# Side-chain changes in a nanobody directed at a plasmid stabilization system protein

A proline, followed directly by a phenylalanine in a surface loop, was the most distinctive residue of the site studied on the plasmid stabilization system protein of Calycomorphotria hydatis. The site also took in neighbouring strands, helices and the end of the chain. The binder was a nanobody (VHH) of 113 residues. Every structure and binding effect described here was predicted by computation, and none was measured.

Target sequence: MSMYRIRVMPKARRQIEQITQWYHEQASSDVAETWYSGLVDSLDALTERPDRFDLAREDDAVPFELRAMLYGSGKKRNYRVLYTIQDTEVVVLAVRHVARRDLTIDDLQDA

Starting binder sequence: QVQLQESGGGLVQAGGSLRLSCAASGNLSDLLLMGWYRQAPGKEREFVAAISTDGGTAYADSVKGRFTISRDNAKNTVYLQMNSLKPEDTAVYYCASILDGYWGQGTQVTVSS

Backbone model:
Amino acid sequence: MSMYRIRVMPKARRQIEQITQWYHEQASSDVAETWYSGLVDSLDALTERPDRFDLAREDDAVPFELRAMLYGSGKKRNYRVLYTIQDTEVVVLAVRHVARRDLTIDDLQDA
Amino acid sequence: QVQLQESGGGLVQAGGSLRLSCAASGNLSDLLLMGWYRQAPGKEREFVAAISTDGGTAYADSVKGRFTISRDNAKNTVYLQMNSLKPEDTAVYYCASILDGYWGQGTQVTVSS
């Protein structure tokens, strides 16, 4: 049985926190909690067969395989979870709204 | 915490070559994405090259074919081989662990015509 560990890189963690806070401020604590809890569940699902999602359109801009999983807590899947698979880990690099421009290496840069 | 130290900068004539080194204090194989950035006077810092732990590389268009990034895990060092240097390559070059946000202090490269 192939089980992967999930590693959320610092920039992705901050993006998750920023989006969660945005929902808290613009909607409610309940909406924010639902969004966050659903995201955590979606990330946990990547512990099995993380290669089932396609390469991201930005795959050629980075020096490793970049994959995207679509996520949303409601009817629309309006976020992209960008990750790479390294050995026995799924490394989550970014969580971004689907409307944002293509990711570059500079967007992966932490602080 | 990982500390990064660049070396190998200097003054070189156009068309010449330099090799920059970046020594890491921690285990380089734990740093998924290492890279080089540069900053010329009056300009924003810009991406130059990156290398993953698996040896995959990416380059800025302005340096493709002239610069080569490599890594030596046994020496805990990342290199930037710079060939066919041009005056516009003049900058302070920084080594970075891109995903972790560790930066070196920088090394000056000056290319004279």
């Amino acid at each position: 049985m192939s089980m992967y560990r999930i590693r959320v890189m610092p920039k992705a963690r901050r993006q998750i926190e920023q989006i969660t806070q945005w929902y808290h401020e613009q909607a409610s604590s309940d909406v924010a909690e639902t969004w966050y809890s659903g995201l955590v569940d979606s990330l946990d699902a990547l512990t099995e067969r993380p290669d089932r999602f396609d390469l991201a359109r930005e795959d050629d801009a980075v020096p490793f395989e970049l994959r995207a999983m679509l996520y949303g807590s409601g009817k629309k899947r309006n976020y992209r979870v960008l990750y790479t698979i390294q050995d026995t880990e799924v490394v989550v690099l970014a969580v971004r709204h689907v409307a944002r421009r293509d990711l570059t290496i500079d967007d992966l840069q932490d602080a | 915490q990982v500390q990064l130290q660049e070396s190998g900068g200097g003054l070189v004539q156009a068309g010449g070559s330099l090799r920059l080194s970046c020594a890491a204090s921690g285990n380089l194989s734990d740093l998924l994405l290492m890279g080089w950035y540069r900053q010329a006077p009056g300009k924003e810092r810009e991406f130059v090259a990156a290398i993953s732990t698996d040896g995959g590389t990416a380059y800025a268009d302005s340096v493709k074919g002239r610069f080569t990034i490599s890594r030596d895990n046994a020496k805990n060092t990342v290199y930037l081989q710079m060939n066919s240097l041009k005056p516009e390559d003049t900058a302070v070059y920084y080594c970075a662990s891109i995903l972790d946000g560790y930066w070196g202090q920088g090394t000056q490269v000056t290319v004279s015509s």

Residues were numbered sequentially along each chain, not by an antibody scheme. In the starting model, binder L32 and L33 of CDR1 lay against target V91 and the P63/F64 pair, respectively. CDR2 also met P63, while CDR3 reached target L93 and L108 to D110. The framework added contacts through Y37 and W103 with target Q109, and through F47 with target I105.

Each variant was built on the best design so far, called the reference, and compared with it. All changes were made in the binder.

## 1. D30->E

D30, in CDR1, had no persistent contact with the target. With D30->E present, the binder's predicted hold on the target stayed about the same.

The glutamate found no lasting partner either. Lengthening an acidic side chain outside the interface probably altered little, and the starting design remained the reference.

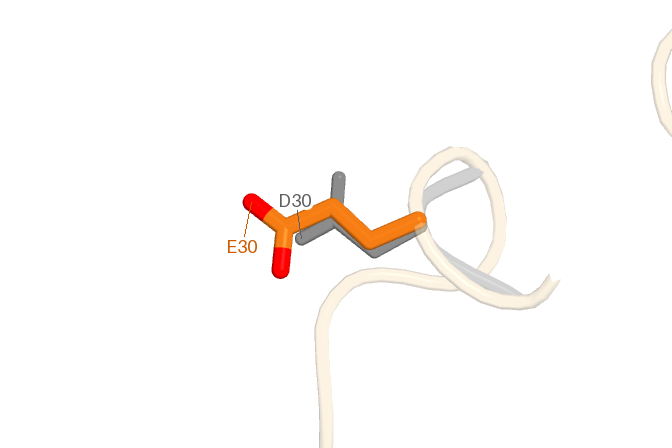
D30->E is shown with the old side chain in gray and the new one in orange; target residues, blue in the close-ups, were too distant to be drawn here. In every panel, a dashed line is a polar contact in that particular model; the description keeps to bonds found in a majority of the models.

## 2. S52->D

S52, in CDR2, rested against target P63 and formed a hydrogen bond to its backbone. When S52->D was made, predicted binding fell sharply.

The variant had no reliably modelled pose, so its contacts could not be read. A proline within a chain offers only its carbonyl oxygen for hydrogen bonding. Serine can donate to that oxygen, whereas a charged aspartate cannot and may have been repelled. The change was discarded.

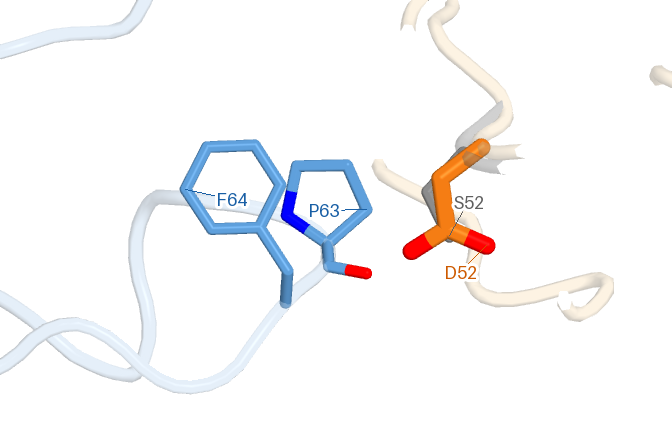
S52->D is shown beside target P63 and F64, with the variant superimposed on the reference pose.

## 3. D54->L and G101->Y

D54, in CDR2, made no regular target contact, and G101, in CDR3, only grazed target D110. Under D54->L and G101->Y together, modelled binding was worse.

L54 just reached target Q86. Y101 lay against target P10, K11, R14, Q109 and D110, with hydrogen bonds to R14 and to the backbones of K11 and L108. These extensive contacts did not explain the decline, and neither change could be blamed separately. Both were dropped.

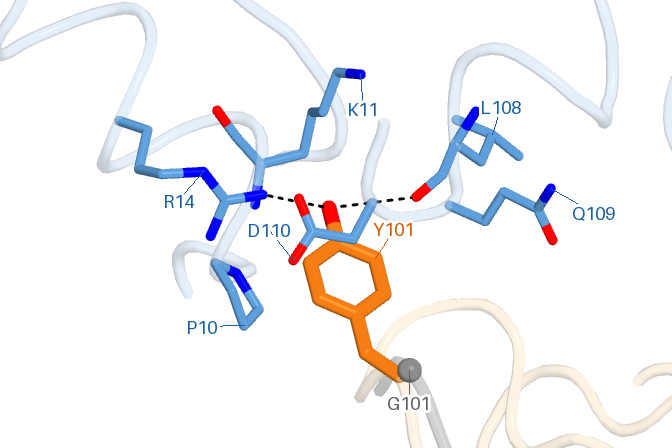
G101->Y is shown with target P10, K11, R14, L108, Q109 and D110.

## 4. G101->L

This variant changed only G101, which had faint contact with target D110. Given G101->L, the binder was expected to bind the target less well.

The leucine pressed against target P10, Q109 and D110. As with tyrosine, more contact accompanied a poorer result. A bulky side chain may have crowded the end of the target chain or strained the CDR3 loop. The reference kept its glycine.

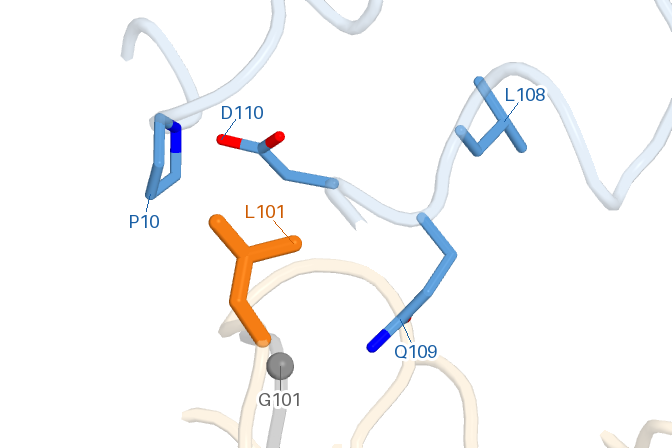
G101->L is shown with target P10, L108, Q109 and D110.

## 5. L99->F

L99, in CDR3, sat against a hydrophobic patch formed by target L93 and L108. With L99->F in place, the modelled hold on the target loosened.

The phenylalanine kept both partners and also reached target M9 and F64. Its nonpolar character suited the patch, so shape was the likelier problem: a flat, rigid ring may have fitted less well than a branched leucine. The change was not retained.

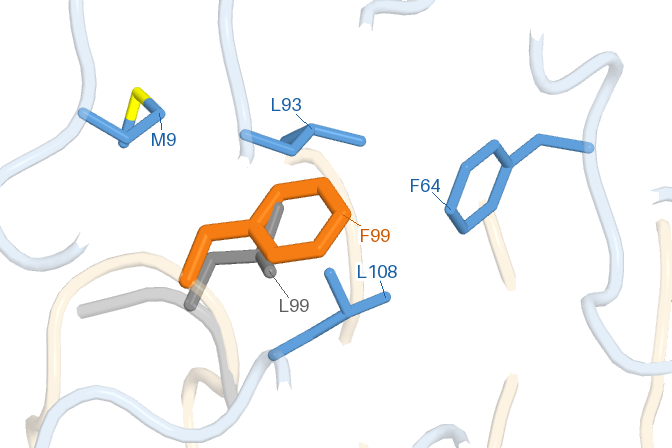
L99->F is shown among target M9, F64, L93 and L108.

## 6. L99->S

The same leucine, in contact with target L93 and L108, was replaced by a small polar residue. On making L99->S, computed binding went down.

The serine no longer reached L93 and only brushed target M9, P10, L108 and D110. Binder Y37 gained a hydrogen bond to target D106, but this apparently did not offset the lost hydrophobic packing. Together with the phenylalanine result, this suggested a need for a medium-sized aliphatic side chain, and L99 stayed.

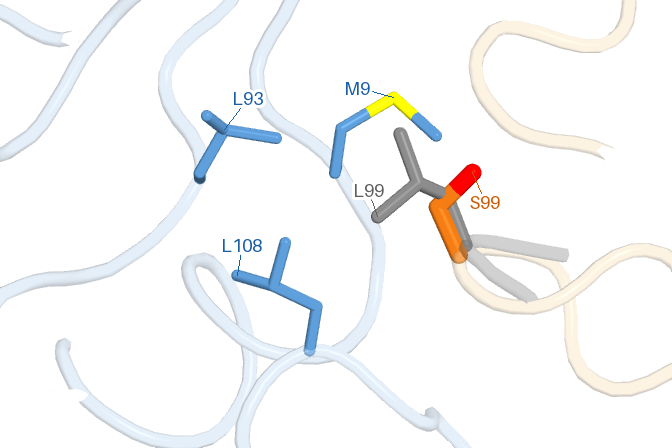
L99->S is shown with target M9, L93 and L108.

## 7. D100->Y

D100, in CDR3, made only glancing contact with target R7, M9 and D110. Under D100->Y, predicted binding was essentially unaffected.

The tyrosine formed a hydrogen bond to target R7 and leaned on M9 and P10. The position evidently had room for a ring, although the new contacts may only have balanced the loss of a negative charge near the arginine. The reference was unchanged.

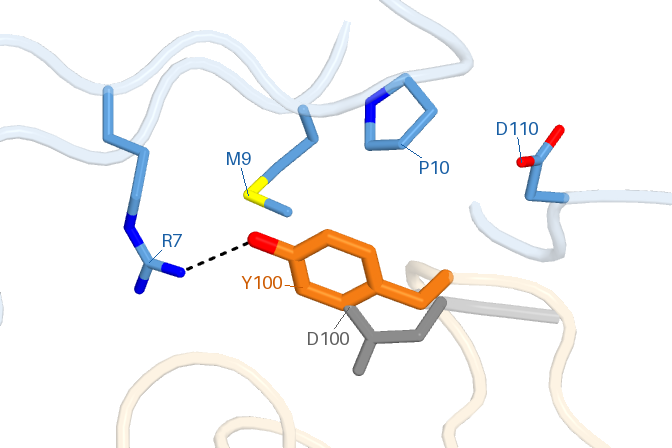
D100->Y is shown with target R7, M9, P10 and D110.

## 8. D54->H and D100->E

D54 lacked a stable partner, and D100 lay at the edge of contact with target R7, M9 and D110. Given D54->H and D100->E, the binder was predicted to bind the target better.

H54 formed a hydrogen bond to target Q86. E100 made a salt bridge with target R7 and rested on M9, while binder A58 lost its packing against target P63. Both new side chains were longer than aspartate and plausibly brought a polar group within range of a partner, but their contributions were not separated. This variant became the reference, carrying both changes forward.

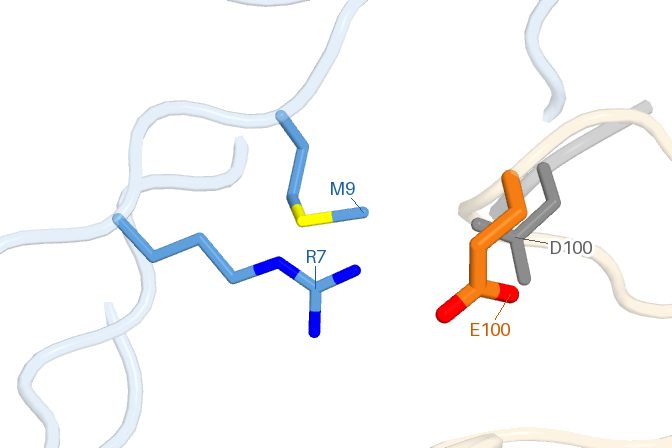
D100->E is shown with target R7 and M9.

## 9. S52->L

In the new reference, S52 still touched target P63 and hydrogen-bonded to its backbone. With S52->L present, the predicted hold on the target loosened greatly.

The leucine met target F64 instead, and the hydrogen bond was gone. Binder H54 switched its hydrogen bond from target Q86 to D87, and Y37 lost its packing on target Q109. Binder A58 and I98 gained contact with target P63 and L108, respectively. Like aspartate, leucine offered no side-chain donor, which may have unsettled the fit of CDR2. The change was rejected.

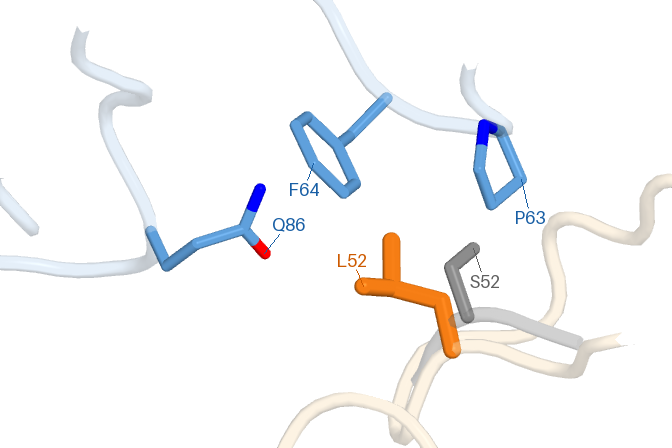
S52->L is shown with target P63, F64 and Q86.

## 10. L32->Q

L32, in CDR1, lay across target Q86 and V91 on the strands. When L32->Q was introduced, modelled binding dropped steeply.

The glutamine only skimmed target R7, Q86 and E89, and binder E100 lost its contact with target M9. A polar amide was probably a poor substitute for leucine over the valine, and it gained no hydrogen bond in return. L32 was kept.

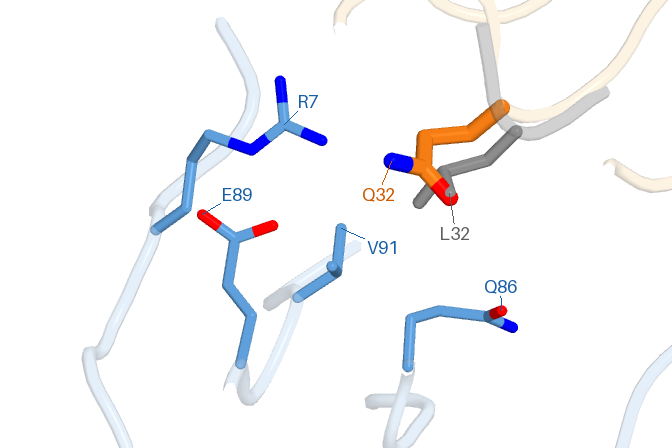
L32->Q is shown with target R7, Q86, E89 and V91.

## 11. S52->H and A58->I

S52 held its hydrogen bond and packing at target P63, while A58, also in CDR2, had only light contact with target P63 and I105. Under S52->H and A58->I, computed binding was about the same.

H52 lay against target P63 and F64 and formed a hydrogen bond to Q86. I58 covered target A61 and P63. Unlike aspartate or leucine, histidine can donate a hydrogen bond, which may have made it tolerable. Alternatively, a gain at position 58 may have masked a loss at 52. Neither change was carried forward.

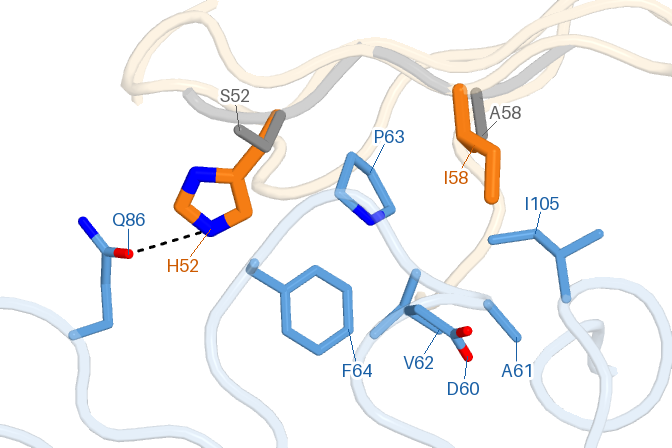
S52->H and A58->I are shown with target D60, A61, V62, P63, F64, Q86 and I105.

## 12. I98->P

I98, in CDR3, rested against target Q109. Given I98->P, the binder was expected to bind more weakly.

The proline kept that contact and showed a backbone-to-backbone hydrogen bond with target D110, as I98 had in the starting design. However, binder L32 lost its packing on target V91, and Y37 lost its packing on Q109. Proline's restricted backbone may have shifted CDR3 and disturbed the wider interface. The isoleucine was retained.

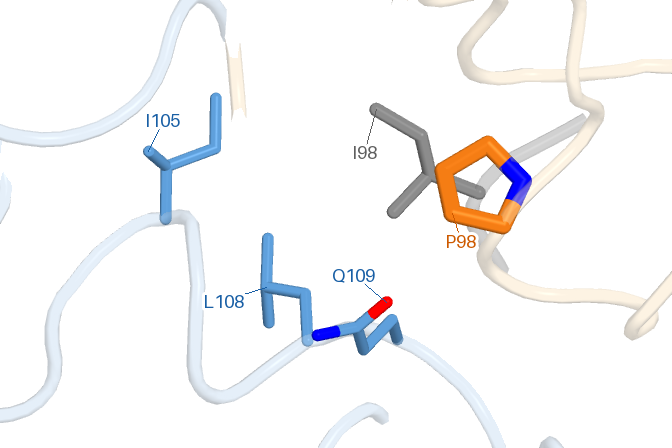
I98->P is shown with target I105, L108 and Q109.

## 13. L33->I

L33, in CDR1, lay against both target P63 and F64. With L33->I in place, the predicted grip on the target loosened.

The isoleucine kept F64 but lost P63. Binder A58 gained contact with P63, and I98 with target I105 and L108, without making up the difference. Isoleucine matches leucine in size but branches closer to the backbone, so the decline probably reflected shape. The change was set aside.

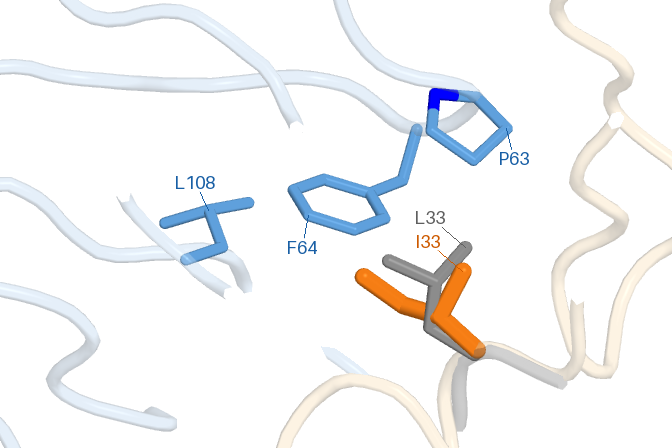
L33->I is shown with target P63, F64 and L108.

## 14. L33->F

The leucine spanning target P63 and F64 was next replaced by an aromatic residue. On making L33->F, predicted binding went down by a large margin.

The ring met target F64, T84 and Q86 but not P63. Binder L32 lost its packing on target Q86, and E100 on M9, although A58 gained target P63 and I98 gained I105. The larger side chain may have displaced its neighbour L32. Both replacements at position 33 had given up P63, and the leucine stayed.

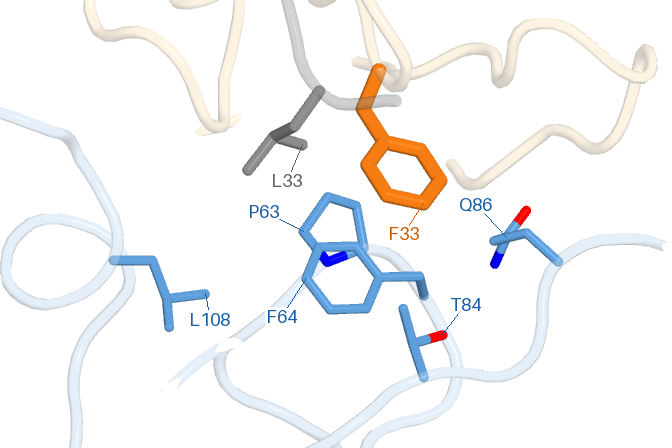
L33->F is shown with target P63, F64, T84, Q86 and L108.

## 15. G101->S

G101 still made only marginal contact with target D110. Under G101->S, modelled binding was better.

The serine formed a hydrogen bond to the backbone of D110. In addition, binder Y37 gained a hydrogen bond to target D106, and I98 settled against target I105. Serine probably supplied a polar contact without the bulk of leucine or tyrosine. This variant became the reference.

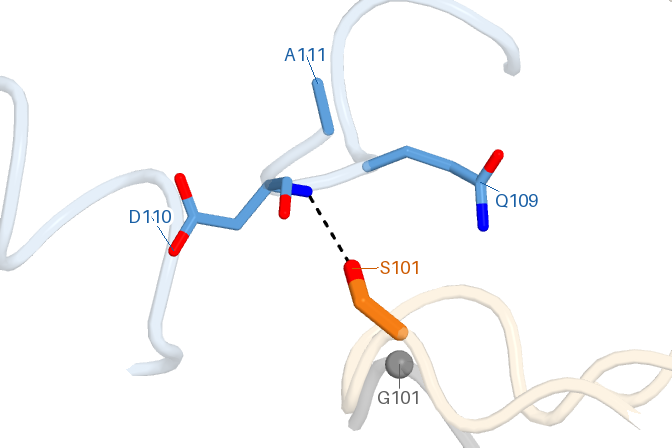
G101->S is shown with target Q109, D110 and A111.

## 16. A58->L

A58 only just reached target P63 and I105. Given A58->L, the binder was predicted to bind the target more tightly.

The leucine lay against target A61, P63 and I105, and binder L33 also gained contact with I105. The longer side chain probably filled a nonpolar gap between the proline loop and the helix bearing I105. Isoleucine, tried only alongside S52->H, had not packed against I105. A58->L was retained.

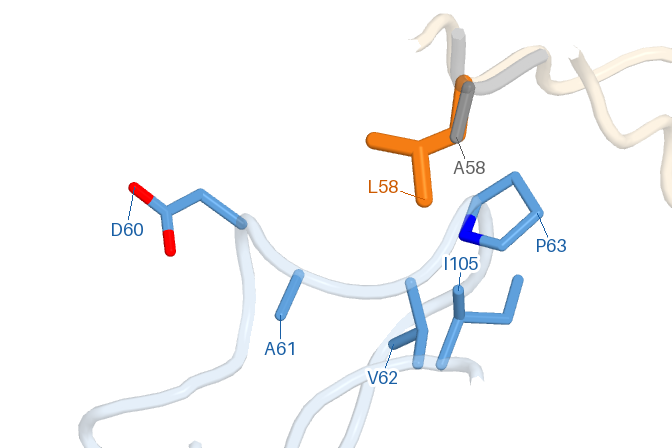
A58->L is shown with target D60, A61, V62, P63 and I105.

## Resulting design

The best design combined D54->H, A58->L, D100->E and G101->S. Its predicted binding was far better than that of the starting design, and its interface was modelled with confidence. E100 still lay against target M9, but its salt bridge with R7 was no longer evident.

Final binder sequence: QVQLQESGGGLVQAGGSLRLSCAASGNLSDLLLMGWYRQAPGKEREFVAAISTHGGTLYADSVKGRFTISRDNAKNTVYLQMNSLKPEDTAVYYCASILESYWGQGTQVTVSS

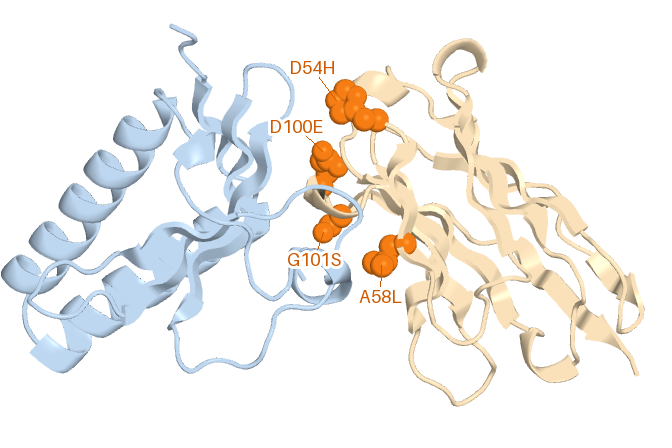
The whole final complex is shown with the target in pale blue, the binder in pale orange and the side chains that differ from the start as orange spheres.

## What the predictions favored

The predictions favored an interface carried by binder leucines: L32 over target Q86 and V91, L33 on P63 and F64, L58 between A61, P63 and I105, and L99 on M9, L93 and L108. Binder I98 and F47 added packing on target I105.

Around this core, they favored well-placed polar groups, notably serine at binder position 52 for the backbone of target P63 and at 101 for the backbone of D110. H54, facing target Q86, and E100, near R7 and M9, were supported only as a pair.

They disfavored polar replacements at binder positions 32 and 99, aromatic rings at 33 and 99, isoleucine at 33, aspartate or leucine at 52, proline at 98 and bulk at 101. On this target, matching shape and hydrogen-bonding ability appeared to matter more than adding contacts.